Scientist: The surface this nanobody covers is a patch of helices and neighbouring loops on a rubrerythrin diiron-binding domain-containing protein from candidate division NC10.

The target is: MKTASPGSETEIILLAIAKEKLSFARLAAAAQACDNPKAKRLYNQLALDELKHLLTLVSLMDGLADDWLTRLDLTLPPADRPDTLPQTEEAILRSTTEEEELSKNFFGCLAQEVDRGELLDLLQTLRAEEEDHRTRLRSLLYGLEADRPVVAKWLRSIRRMIPAAHLH

The starting binder is: EVQLVESGGGLVQAGGSLRLSCVASGILFKYFRLAWYRQPPGNERDWVATIAGDKTYYADSVKGRFTVSRDNAKNTLYLQMNSLEPEDTATYYCWDELYGIWGQGTLVTVSS

Co-folded model of the target and the binder:
């Protein structure tokens, strides 16, 4: 599909930049909507990671095309985008966790378009960091679920009575 | 330049089926979230369905009746609409996450 030419790699970097901007906007919105201090702190940390990813991608553009700056758009997505956050903090956390999985898959797909070199290494690093983000968010989500005594008690009782193959 | 063009709308009787298409140009179609929205006459635009990677998502009002899919070789997003009801009457739009753009829309009218 795509060649490893400078123009082709430039387009891949621009797509990655667009994805990082969207990820930042969603994490920032989650942080603003959140009252739980652990969750808010995590969303802020992940949003900062997305900015670091963005700057790394931008720095890679300088080596590929003379006119790269004219093609760069660092404006954030508009506040009135049609995709809005869920209404509860647990639903926001669950949705944010799912978005990190989609981001991991996105960078995995982009990596398939690049043969080798610095861009491929960066895309694989971004993929791995999105999986780290997902794991940290899932850990927080499981912590919140464990703090619901009725559900936690029911799940522990089921684990005792039902073979592990049928547990959800 | 990135463009989205919807087609396939028309007049259909209740209980009928219709397939909408959205053709995208200048986009790596498989990498981003793509969605269908609809605007019933005199109302706000409502989310209908989303495809992201291998996953699909549906508004409660259309689950089990509508199916979103895509053909990456043709850069085409589809919405298969079955068991149509008069309440499904709307202008249907496709939307692209990467650029935040809308198509021009295609009108679906479901008559009783």

Colleague: All the structures and binding outcomes here are computed, and none is measured. Each step mutates the baseline, meaning the best binder so far, and is compared with it.

Scientist: How would L to N at position 28, with W to K at position 95, change the interaction?

Colleague: It is predicted to weaken it, so both are dropped. Binder L28 rests on target L15, and W95 in CDR3 lies against target R81 and P82. The mutant has no reliable placement. Lost nonpolar contact or a lysine near R81 could be responsible.

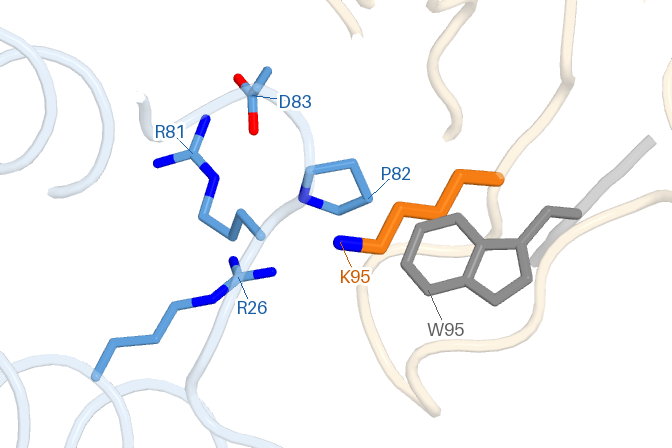
W to K at position 95 near target R81 and P82, with the old side chain gray, the new one orange and target residues blue. Each close-up shows one of several predicted models, with close polar atoms joined by dashes; the text counts only contacts that most of the models share.

Scientist: Would Y to M at position 31, E to Y at position 97 and G to Y at position 100 leave it binding any differently?

Colleague: Yes, far more weakly in the prediction, so the baseline stays. Binder Y31 covers target F106, C109, L110 and E113, E97 forms a salt bridge with target R26, and G100 grazes target R81. Losing the bridge may hurt, but the new contacts are uncertain and the mutations cannot be separated.

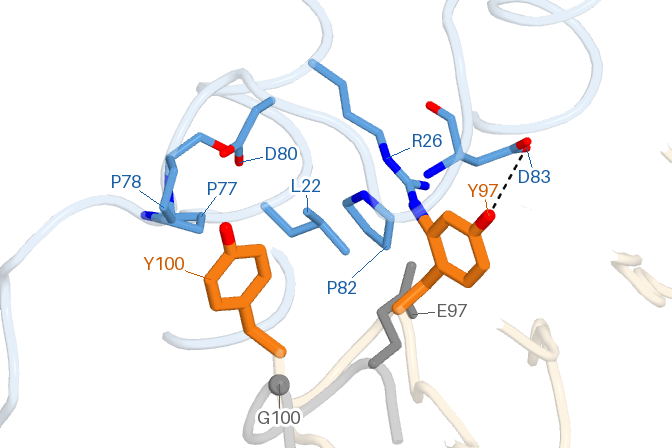
E to Y at position 97 and G to Y at position 100, near target L22, R26 and P78.

Scientist: What is the expected affinity change for F to W at position 32, R to I at position 33 and E to Q at position 97?

Colleague: A decrease is expected, and none is kept. The binder shifts. In CDR1, W32 gives up phenylalanine's packing on target L15, K19 and F106, and I33 loses the salt bridge to target E99. Binder Q97 still hydrogen-bonds to target R26, but a neutral amide may be a poor substitute for a charge.

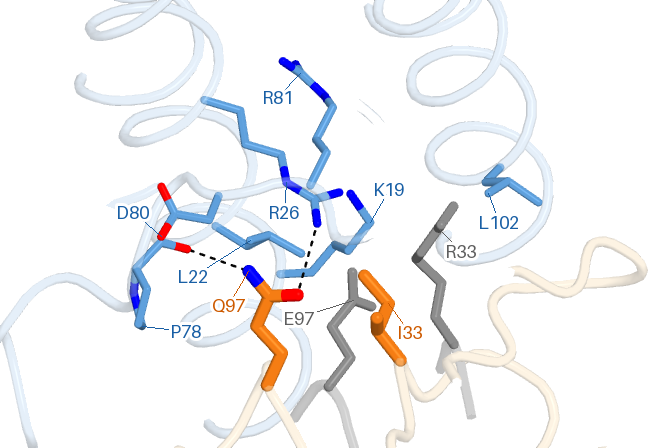
E to Q at position 97 and R to I at position 33, near target L22, R26 and P78.

Scientist: Would L to A at position 98 be a gain or a loss?

Colleague: A predicted loss, so leucine stays. This CDR3 residue sits against target L15 and A18. Alanine probably cannot reach that nonpolar patch, though its placement is uncertain.

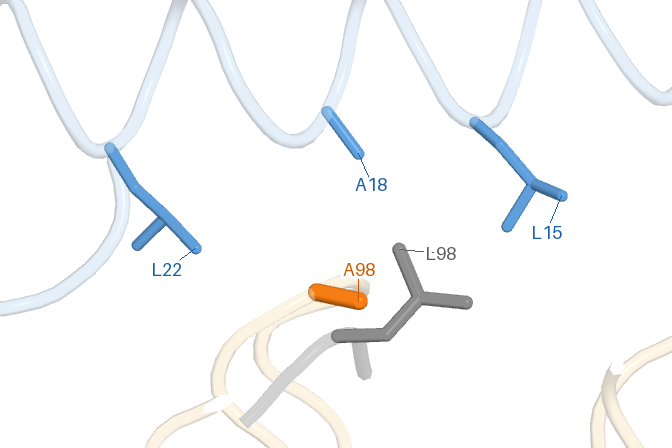
L to A at position 98, near target L15, A18 and L22.

Scientist: What is your verdict on F to Y at position 32, Y to F at position 57 and L to W at position 98: help, hindrance or neither?

Colleague: Neither, really, as modelled, and the baseline stands. With the binder shifted, W98 spreads over target L15, K19, L22 and F106, while Y32 retains only L15, so one ring may compensate for the other. Binder position 57 makes no lasting contact either way.

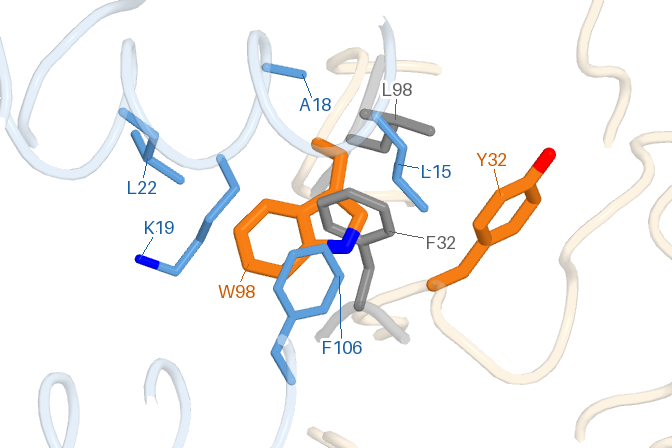
L to W at position 98 and F to Y at position 32, near target L15, K19 and F106.

Scientist: Does binding survive K to N at position 30 intact?

Colleague: Yes, it is predicted intact, though the mutation is not adopted. This CDR1 position loses its salt bridge to target E113, which suggests that pair is dispensable, as exposed charge pairs often are.

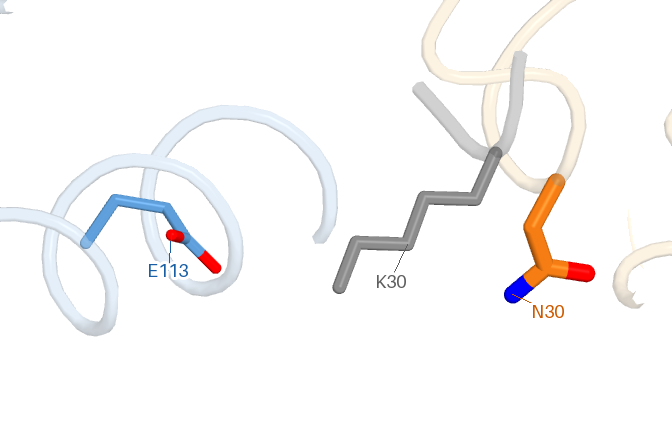
K to N at position 30, near target E113.

Scientist: How would L to F at position 98 change the interaction?

Colleague: It would weaken it greatly, by the prediction, so leucine remains against target L15 and A18. No dependable arrangement emerges to explain why. Bulk alone seems insufficient, since tryptophan is tolerated here alongside other mutations.

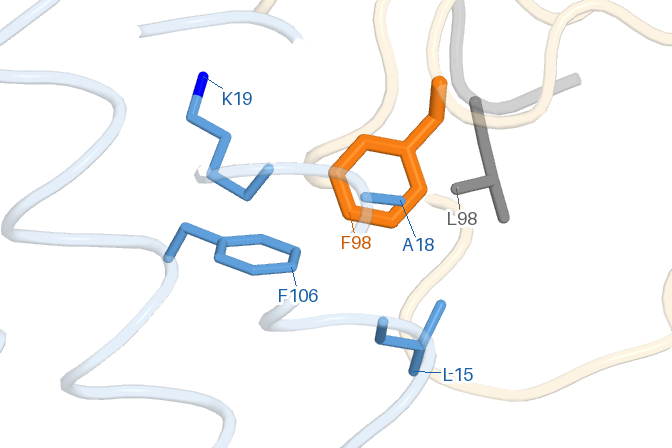
L to F at position 98, near target L15, A18, K19 and F106.

Scientist: Would L to A at position 28 and Y to F at position 57 make it bind differently?

Colleague: Essentially no differently in the model, so neither is kept. Binder A28 only brushes target L15, position 57 stays out of steady contact, and a shift brings binder L98 onto target K19. Leucine at 28 appears nonessential.

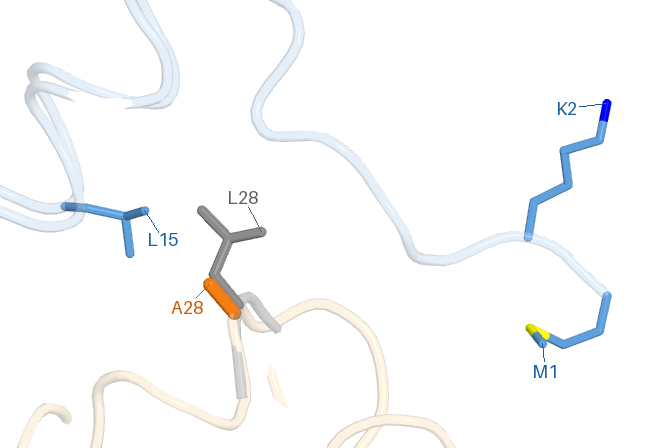
L to A at position 28, near target M1, K2 and L15.

Scientist: What affinity change is expected from A to K at position 52 and K to R at position 55?

Colleague: A large computed decrease, and both are discarded. In CDR2, A52 nestles against target L102, and K55 pairs with target E101. Arginine preserves that charge, so I suspect the long, charged lysine beside L102, but neither mutation is isolated and the mutant cannot be placed reliably.

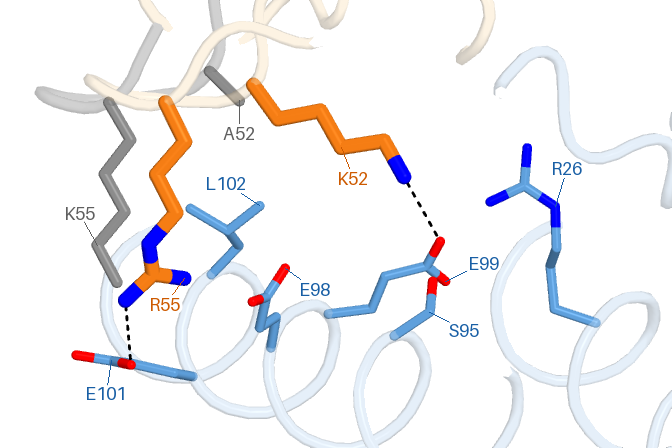
A to K at position 52 and K to R at position 55, near target E101 and L102.

Scientist: Is E to D at position 97 a gain or a loss?

Colleague: A predicted gain, and it becomes the baseline. The shorter acid gives up packing on target L22 but forms salt bridges with both R26 and R81, where glutamate bridges only R26. That probably outweighs the nearby target acids D83 and E99. Binder L98 also gains target K19 and F106, and binder Y99 gains L15.

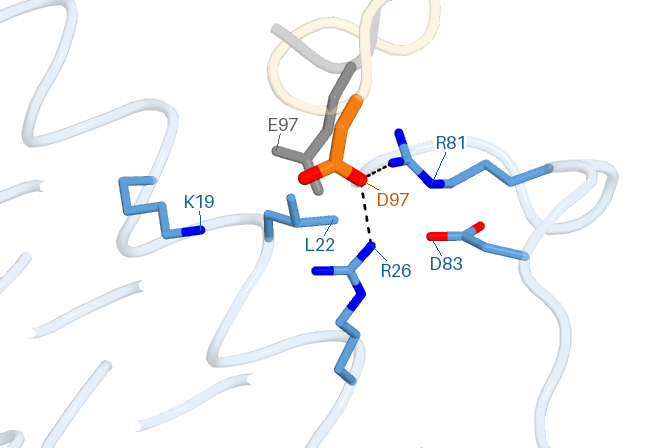
E to D at position 97, near target L22, R26, R81 and D83.

Scientist: And D to L at position 97: help, hindrance or neither?

Colleague: A major predicted hindrance, so aspartate stays. The new contacts are unresolved, but leucine, although similar in shape, cannot pair with target R26 or R81. That points to charge as the useful property.

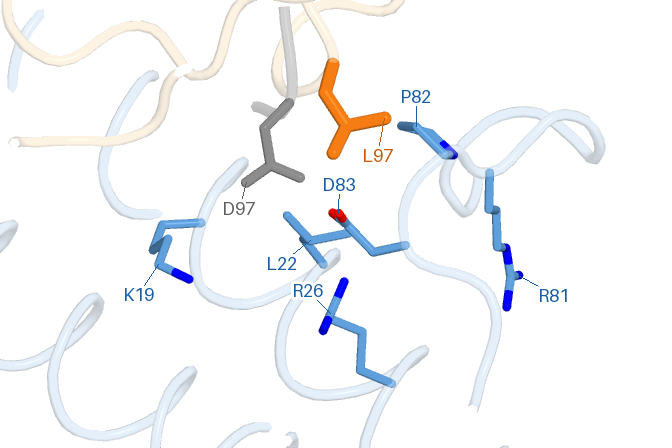
D to L at position 97, near target R26 and R81.

Scientist: Does binding survive A to V at position 52 with D to Y at position 97?

Colleague: No, it is predicted to weaken sharply, and neither carries forward. Binder A52 now only skims target L102, while D97 holds both target arginines. Removing the acid is the likelier cause, though the mutant's placement is unclear and valine may contribute.

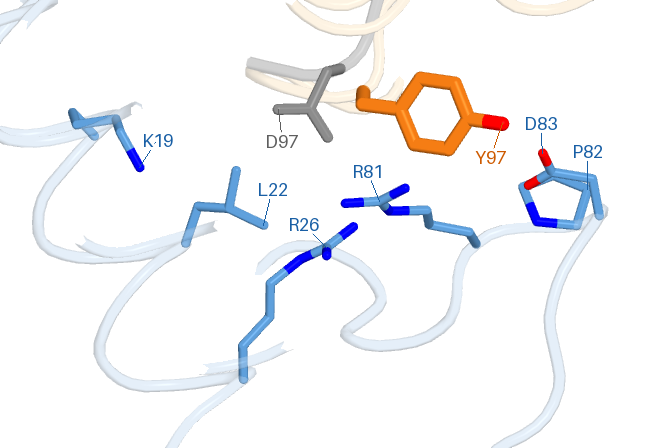
D to Y at position 97, near target L22, R26 and R81.

Scientist: How would W to M at position 95 affect the interaction?

Colleague: It would weaken it greatly, as computed, so tryptophan stays. Its broad ring lies against target R81, P82 and D83. The variant has no trustworthy structure, but a slim, flexible methionine plausibly covers that loop poorly.

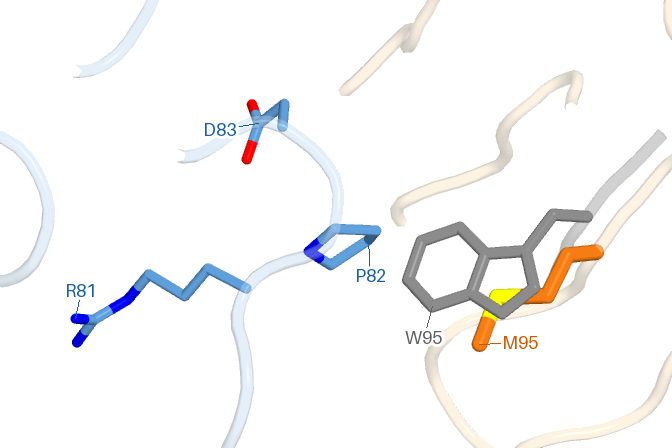
W to M at position 95, near target R81, P82 and D83.

Scientist: Would Y to M at position 31 and G to Y at position 53 leave it binding any differently?

Colleague: Yes, more strongly in the prediction, and both join the baseline. Binder M31 keeps target F106 and C109 and adds L110. In CDR2, Y53 reaches target C109, where glycine has no steady contact. Covering more of that helix may be the benefit, though neither mutation can take sole credit.

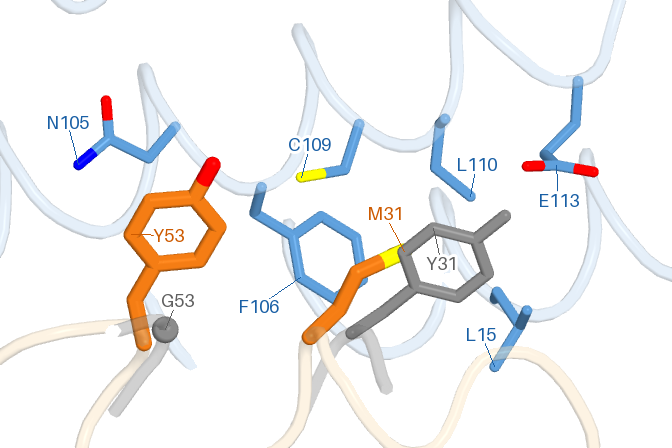
Y to M at position 31 and G to Y at position 53, near target F106, C109 and L110.

Scientist: What is the expected affinity change for I to V at position 27 and Y to R at position 99?

Colleague: None to speak of is expected, so the baseline holds. Binder V27 keeps target E11 but loses L15, and R99 surrenders tyrosine's packing on target L15 and A18. The contacts do not explain why this costs so little.

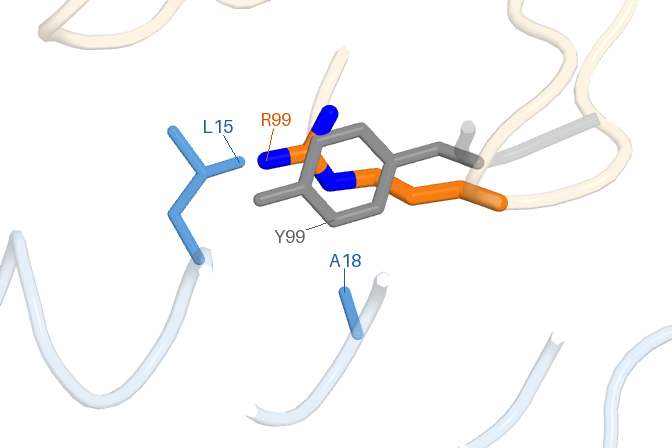
Y to R at position 99, near target L15 and A18.

Scientist: Would Y to R at position 53, Y to H at position 57 and G to R at position 100 be a gain or a loss?

Colleague: Neither one, as predicted, and none is retained. Binder R53 loses target C109, and H57 makes no steady contact. Binder R100 lies along target L22, P77 and P78 and hydrogen-bonds to the loop backbone. However, it nears the target's positive R26 and R81, and binder D97 loses its R26 bridge, so the effects may cancel.

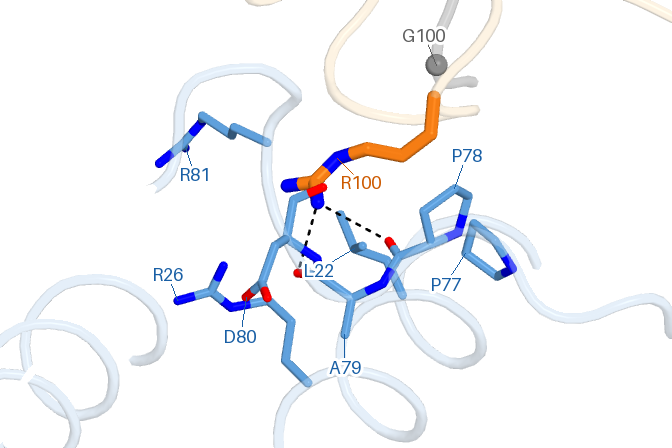
G to R at position 100, near target R26, P77, P78 and R81.

Scientist: What is your verdict on K to N at position 30, M to Y at position 31 and G to S at position 100?

Colleague: A predicted help, and all are kept. Binder S100 meets target P78, N30 loses lysine's faint contacts, and Y31 retains only target C109. The binder shifts, bringing its L28 onto target A4 and P6, while D97 loses its bridge to target R81. The new loop contacts may be the advantage, but no mutation can be singled out.

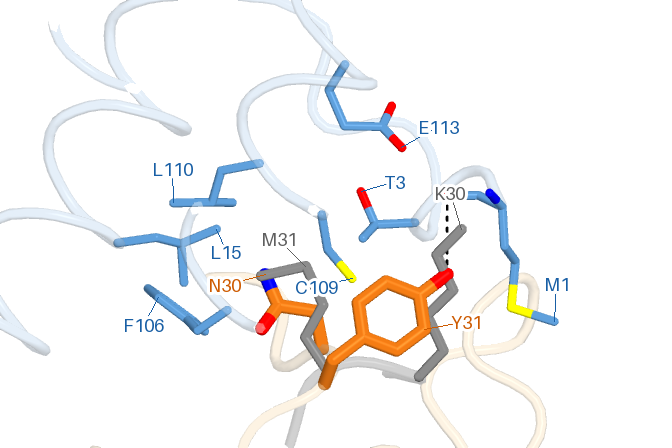
M to Y at position 31 and K to N at position 30, near target F106, C109 and E113.

Scientist: Which design is best overall?

Colleague: That one, with predicted binding far better than the start. It carries K to N at position 30, G to Y at position 53, E to D at position 97 and G to S at position 100.

Its sequence is: EVQLVESGGGLVQAGGSLRLSCVASGILFNYFRLAWYRQPPGNERDWVATIAYDKTYYADSVKGRFTVSRDNAKNTLYLQMNSLEPEDTATYYCWDDLYSIWGQGTLVTVSS

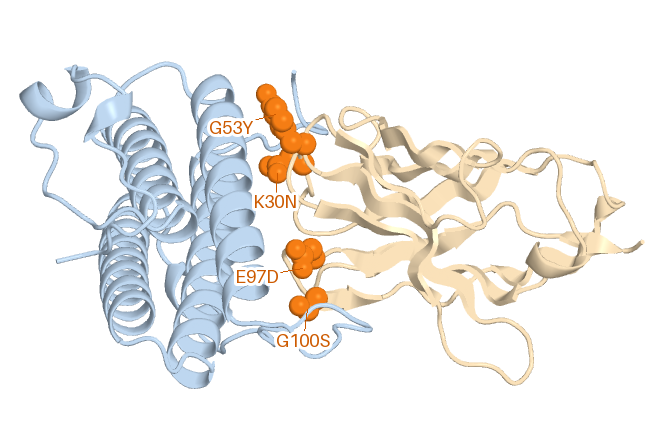
The final complex, with the target pale blue, the binder pale orange and side chains that differ from the start as orange spheres.

Scientist: So what does this target want from a binder?

Colleague: The predictions favor an acid at binder position 97, preferably aspartate, facing target R26 and R81. They favor tryptophan at 95 against the target's R81 and P82, and leucine at 98 against its A18, K19 and F106. Less directly, they support binder F32 on that helical patch, R33 paired with target E99, a small residue at 52 beside target L102, and tyrosine at 53 over target C109. Binder positions 30 and 57 look tolerant. They argue against removing the charge at 97, trading the ring at 95 for a flexible chain, or putting alanine or phenylalanine at 98.